Student: The target is a bacterial protein containing a transcriptional coactivator p15 (PC4) C-terminal domain: MPQPEITFRHGLCSASIFEQEFERGGEKLTVRTVSFQRSYLDKEGNWQQTNSLNVNDIPKAVLVLNKAYEFLTSNSYADASADGE

The starting nanobody, numbered sequentially, is: EVQLVESGGGLVRAGGSLRLSCAASLRSSSLRILGMGWFRQDPGKEREFVAAIVWVDGRTSYPDSVKGRFTISKDNARNAVYLQMNNLKPEDTAVYYCAVVLYRRGSNLLYEYWGQGTQVTVSS

This is the structural model for those sequences.
Amino acid sequence: MPQPEITFRHGLCSASIFEQEFERGGEKLTVRTVSFQRSYLDKEGNWQQTNSLNVNDIPKAVLVLNKAYEFLTSNSYADASADGE
Amino acid sequence: EVQLVESGGGLVRAGGSLRLSCAASLRSSSLRILGMGWFRQDPGKEREFVAAIVWVDGRTSYPDSVKGRFTISKDNARNAVYLQMNNLKPEDTAVYYCAVVLYRRGSNLLYEYWGQGTQVTVSS
């Protein structure tokens, strides 16, 4: 199972950043994507993941997505990205 | 990554009460608890959900079979949960298992761990 570069969490919401590589004309291209998930506990006592939000989840989802955006566009040494410089 | 220590089981008459305890010892400062809960199992059957608590906000969940009789609570400082079981019935007799779901800071993976189980026996 691929591992994310980093995951931001707030409450039950998470935003994970994945790095994907593919080839195009013999060149190696790198794309970063953001995967959003919300965890919830189902009626059987099992933890599940969903992309759906209840109204109370929205502020938490916005927070983690903002953190992901800041990471991808940051000028910091640890967060260097061609798109965010 | 975790050690779960359960206690509080035993023999009790129908209508009585018991309080189960479970403490999680996290072996890394990068581990976080997503939730903890209790399941129970009769011999030869699948485990049955009993109670769970969401760690970040303290929301609780119970099946209809125990709702109103059982109460789960947590102690953040001790990484522990407790199950107060009131008005016990013979059908509550089972091995009760503590469970924890963990995640590691910076990762999207969830890890589920189970305790060794504690016997609860409710006599008529």
């Amino acid at each position: 199972m691929p591992q994310p570069e980093i995951t931001f969490r707030h409450g039950l919401c998470s935003a994970s950043i994945f790095e994907q590589e593919f080839e195009r004309g013999g060149e190696k291209l790198t794309v970063r994507t953001v995967s959003f998930q919300r965890s919830y506990l189902d009626k059987e006592g099992n933890w599940q993941q969903t992309n759906s939000l209840n109204v109370n989840d929205i502020p938490k989802a916005v927070l983690v997505l903002n953190k992901a955006y800041e990471f991808l566009t940051s000028n910091s040494y640890a967060d260097a990205s061609a798109d965010g410089e | 990554e975790v050690q779960l220590v359960e206690s509080g089981g035993g023999l009790v008459r129908a209508g009585g009460s018991l309080r189960l305890s479970c403490a999680a010892s996290l072996r890394s400062s990068s581990l976080r608890i997503l939730g903890m809960g209790w399941f129970r199992q009769d011999p030869g059957k699948e485990r049955e959900f009993v109670a769970a608590i969401v760690w970040v906000d303290g929301r609780t969940s119970y099946p209809d079979s125990v709702k109103g009789r059982f109460t789960i609570s947590k102690d953040n400082a001790r990484n522990a949960v407790y199950l107060q079981m009131n008005n016990l019935k013979p059908e509550d007799t089972a091995v009760y298992y503590c469970a924890v779901v963990l995640y590691r800071r910076g990762s999207n993976l969830l890890y589920e761990y189970w305790g060794q189980g504690t016997q609860v026996t409710v006599s008529s």

Tutor: All structures and changes in binding here are predicted, not measured.

Student: What do the binder substitutions G35->S, Y103->F and N108->P do? In CDR1, G35 grazes target W47. In CDR3, Y103 rests against R9, while N108 touches P4 and has a backbone hydrogen bond to T7.

Tutor: Predicted binding is reduced, so the start stays. S35 meets W47, F103 keeps R9, and P108 bonds to R9 instead of T7. Binder L34 gains L12 while A52 loses L41. No single cause stands out.

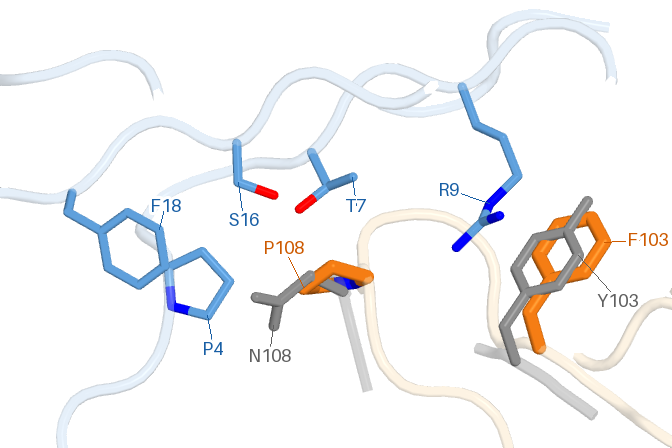
N108->P and Y103->F near target P4, T7 and R9, with old side chains gray, new ones orange and the target blue. These views use one predicted model apiece and draw its polar contacts as dashes; a bond that most other predictions lack is treated as absent in the text.

Student: What about S29->P and S107->T? S29 in CDR1 has no steady contact, and S107 makes a backbone hydrogen bond to target R9.

Tutor: The calculation favors this design, and both substitutions carry forward. Contacts are unchanged, but proline and branched threonine may steady their loops.

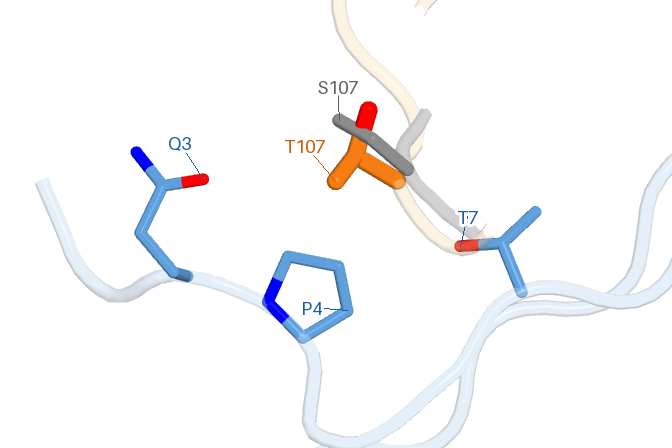
S107->T near target Q3, P4 and T7.

Student: And V56->H with L110->S? V56 in CDR2 lies against target G11 and L12; L110 in CDR3 skims R9, S39 and Q49.

Tutor: Predicted binding is greatly reduced, with no reliable placement of the binder. Histidine may crowd that target loop, or serine may remove useful hydrophobic bulk.

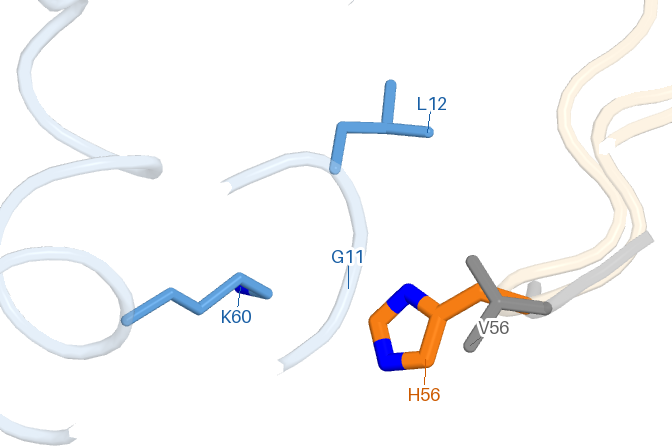
V56->H near target G11, L12 and K60.

Student: How do A52->I and G106->Y fare? A52 in CDR2 touches target L41, and G106 hydrogen-bonds to T7, backbone to backbone.

Tutor: They are strongly disfavored, and the calculation cannot settle on a complex. Both add bulk, which either site might struggle to fit.

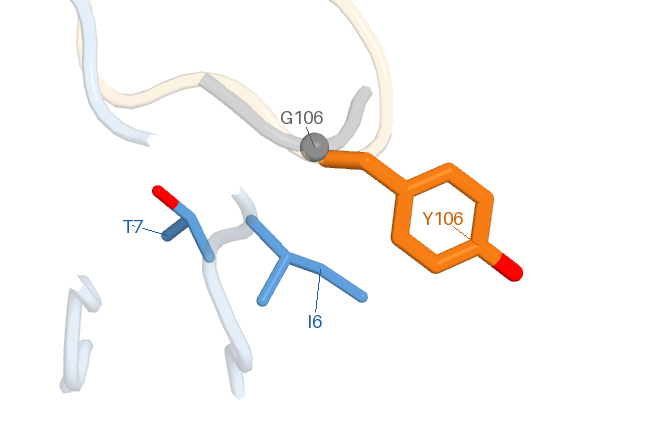
G106->Y near target I6 and T7.

Student: Suppose we take V54->F and N108->V? V54 in CDR2 contacts target L12 and W47, and N108 touches P4.

Tutor: Predicted binding drops sharply, leaving the arrangement uncertain. Phenylalanine may be too large beside L12 and W47, though valine could also be responsible.

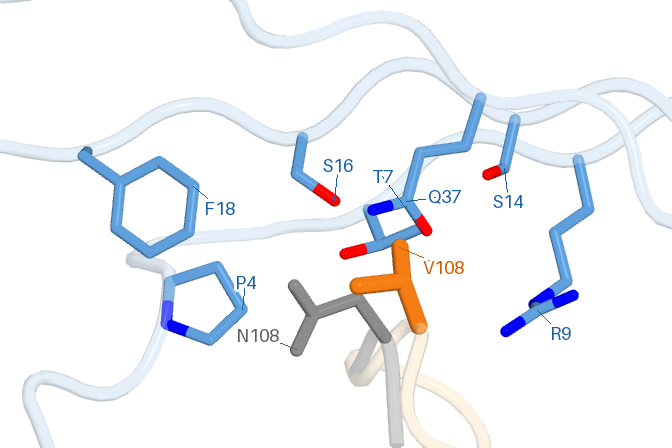
N108->V, laid onto the earlier pose, near target P4, T7 and R9.

Student: What about R32->D with N108->P? R32 in CDR1 has no steady partner, while N108 sits against target P4.

Tutor: The pair is disfavored by the calculation. D32 finds no partner either, and P108 keeps P4 and adds a backbone bond to R9. These contacts don't explain the decline.

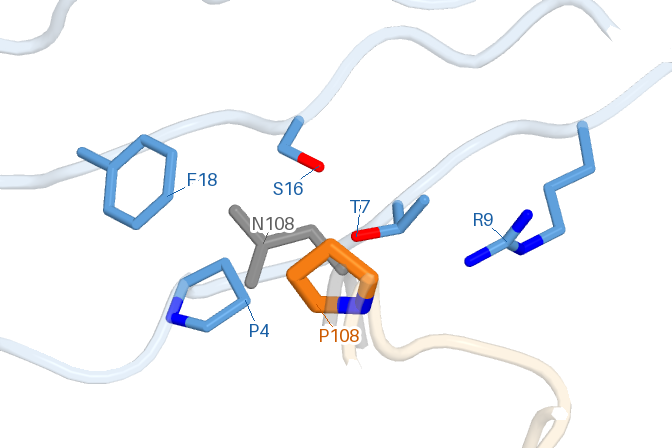
N108->P near target P4, T7 and R9.

Student: And S61->R, G106->S and T107->P? S61 in CDR2 brushes target L41, while G106 and T107 make backbone bonds to T7 and R9.

Tutor: Predicted binding is much reduced, and no dependable pose emerges. Proline lacks an amide hydrogen and restricts the backbone, so it may disrupt pairing with this target strand.

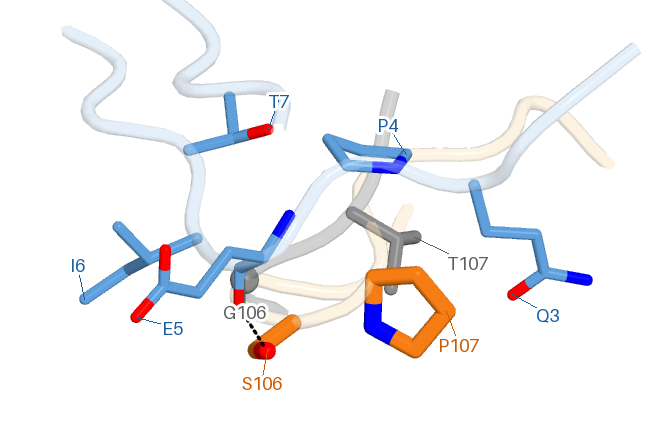
T107->P and G106->S near target P4, I6 and T7.

Student: What happens with A52->V and Y103->L? The old residues touch target L41 and R9, respectively.

Tutor: The calculation strongly disfavors them and cannot place the binder with confidence. Position 52 may lack room for branching, or R9 may prefer a flat ring beside it.

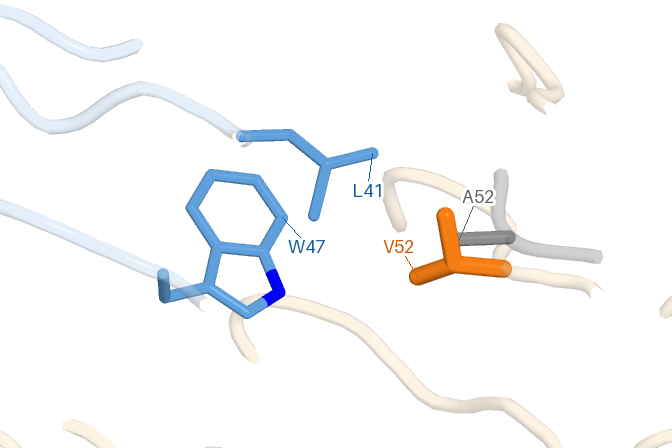
A52->V near target L41 and W47.

Student: How about V56->I and T107->A? V56 touches target G11 and L12, and T107 has its backbone bond to R9.

Tutor: Predicted binding is reduced. A107 keeps the bond, but I56 retains only G11. The larger side chain may fit less well, or alanine may support CDR3 less.

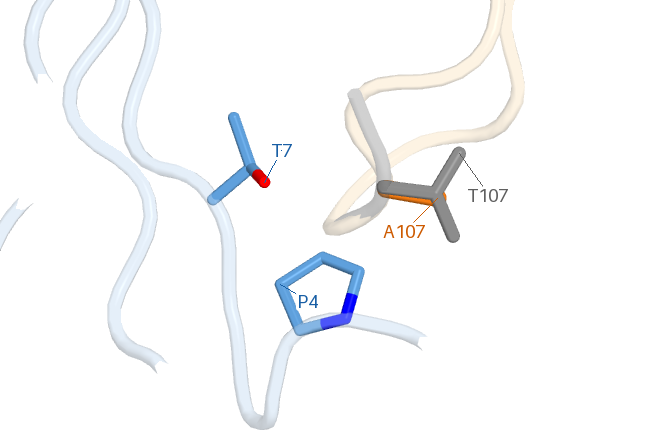
T107->A near target P4 and T7.

Student: What of G35->L, S61->G and V101->L? G35 and S61 lightly touch target W47 and L41, respectively, and V101 in CDR3 leans on W47.

Tutor: This design is heavily disfavored, with no trustworthy pose, so the S29->P, S107->T design remains the best so far. The added leucines plausibly overcrowd W47.

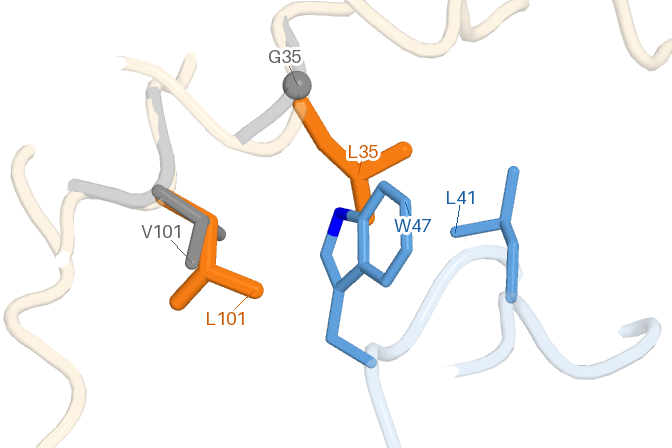
G35->L and V101->L, laid onto the earlier pose, near target L41 and W47.

Student: And V101->T with E112->R? V101 contacts target W47, while E112 in CDR3 has no lasting contact.

Tutor: Predicted binding is improved, and both carry forward. Threonine, shaped like valine, stays against W47 and adds a hydrogen bond to it. R112 hydrogen-bonds to N46 and the backbone of G45, probably helped by its long reach. Either substitution could account for the gain.

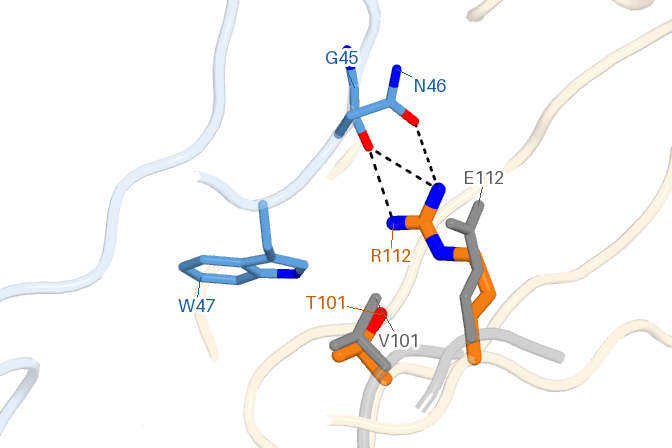
E112->R and V101->T near target G45, N46 and W47.

Student: What do V56->S, N108->L and Y111->K do? V56 touches target G11 and L12, N108 touches P4, and Y111 in CDR3 has no steady partner.

Tutor: They are favored, giving a new best design so far. S56 keeps only G11, and K111 stays free. L108 lies against P4 and T7 with a backbone bond to R9, perhaps covering the strand better. Binder R32 gains salt bridges to D83 and E85, and L34 reaches L12, while V54 loses W47 and R112 loses N46. The credit can't be divided.

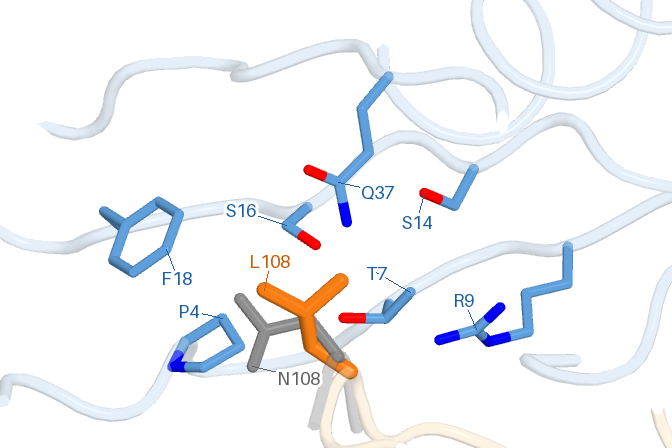
N108->L near target P4, T7 and R9.

Student: What about R32->K and L110->G? R32 pairs with target D83 and E85; L110 skims R9, S39, W47 and Q49.

Tutor: Predicted binding is far weaker. Neither new residue holds a contact, and G106 loses its bond to T7. L34 loses L12 and L108 loses P4, although V54 and R112 regain their earlier partners. Lysine may not replace arginine's broad charged group, and glycine may loosen CDR3.

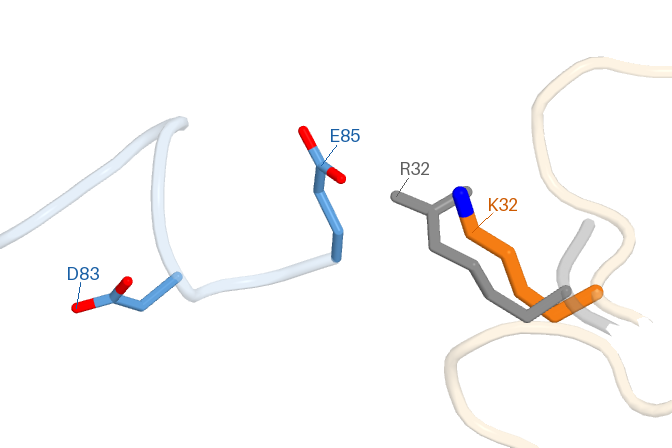
R32->K near target D83 and E85.

Student: And L34->I, R105->K and G106->N? L34 in CDR1 touches target L12 and W47, R105 in CDR3 touches D83, and G106 bonds to the T7 backbone.

Tutor: Predicted binding is essentially unchanged, so none carries forward. I34 keeps its partners, and N106 keeps the bond while reaching I6. K105 loses D83 and R32 loses its salt bridges, perhaps offset by L108 meeting Q37 and L110 meeting W47.

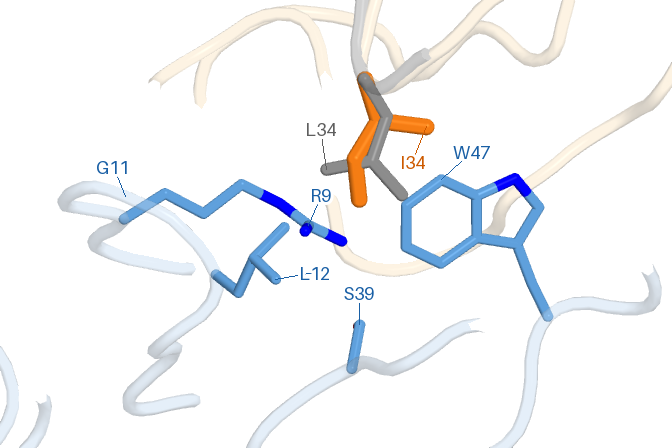
L34->I near target L12 and W47.

Student: How do R32->L and G106->W fare? They replace the residues salt-bridged to target D83 and E85 and backbone-bonded to T7.

Tutor: The calculation disfavors them by a wide margin. L32 has no steady contact, and W106 merely grazes P4, without the T7 bond. R105 loses D83 and L108 loses T7. Since asparagine is tolerated at 106, the trouble may be tryptophan's bulk, along with the lost charge at 32.

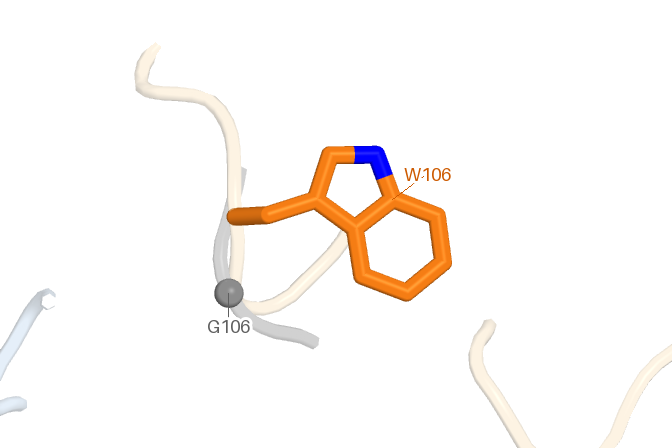
G106->W, with the old binder laid onto the new pose and no target residue close enough to draw.

Student: What about R32->P and G106->P, starting from those same contacts?

Tutor: Predicted binding is greatly reduced. The pose shifts, putting P32 against target R9 and P106 against Q3. Y103 gains a hydrogen bond to S39, but T101 loses its bond to W47, among other rearrangements. Proline cannot donate a backbone hydrogen bond, which may explain losing T7.

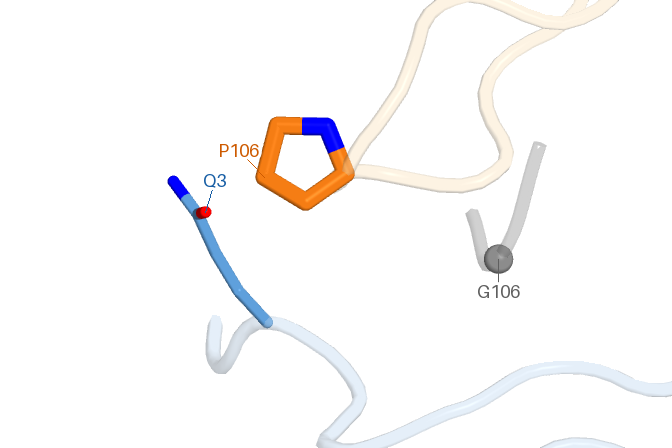
G106->P near target Q3, with the old binder laid onto the new pose.

Student: And L108->Y with R112->M? L108 touches target P4 and T7 and bonds to R9, while R112 hydrogen-bonds to the G45 backbone.

Tutor: These are strongly disfavored. Y108 keeps P4 and R9 but loses T7, and M112 only brushes G45 and W47, though R105 gains A82. Methionine cannot supply arginine's hydrogen bond, and tyrosine may fit less snugly than leucine.

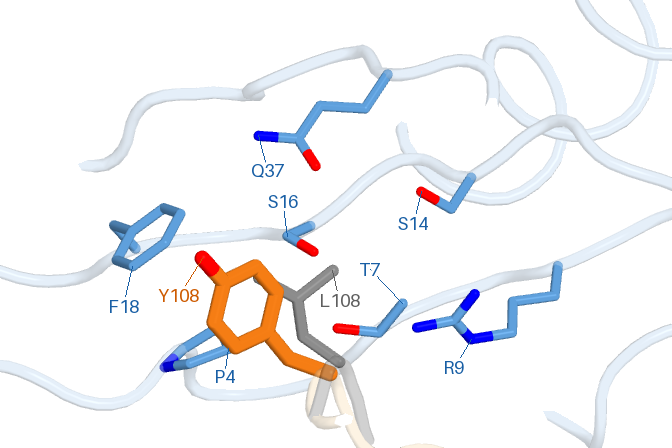
L108->Y near target P4, T7 and R9.

Student: Which design is best overall?

Tutor: The one with S29->P, V56->S, V101->T, S107->T, N108->L, Y111->K and E112->R. Its predicted binding is much improved over the start, with moderate confidence in the interface.

Its sequence is: EVQLVESGGGLVRAGGSLRLSCAASLRSPSLRILGMGWFRQDPGKEREFVAAIVWSDGRTSYPDSVKGRFTISKDNARNAVYLQMNNLKPEDTAVYYCAVTLYRRGTLLLKRYWGQGTQVTVSS

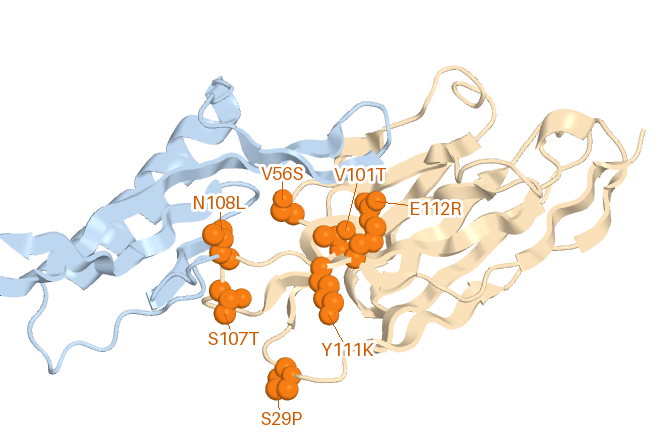
The final complex, with the target pale blue, the binder pale orange and side chains that differ from the start as orange spheres.

Student: What does this target want from a binder?

Tutor: The predictions favor CDR3 backbone bonds from positions 106 to 108 to target T7 and R9, with threonine at 107, leucine at 108 and tyrosine at 103 beside R9. Around target L12 and W47, they favor modest hydrophobic residues at 34 and 54 and threonine at 101, with small serine at 56 beside G11. Target G45 is met by framework F39 and F49 and by arginine at 112. Arginine at 32 suits the acidic D83 and E85, though those salt bridges appear dispensable when other contacts form.

The calculations disfavor designs with added bulk at 35, 52, 54, 56 or 101, aromatic rings at 106, proline at 106 to 108, or serine or glycine at 110. Because substitutions always come in groups, each preference is an inference.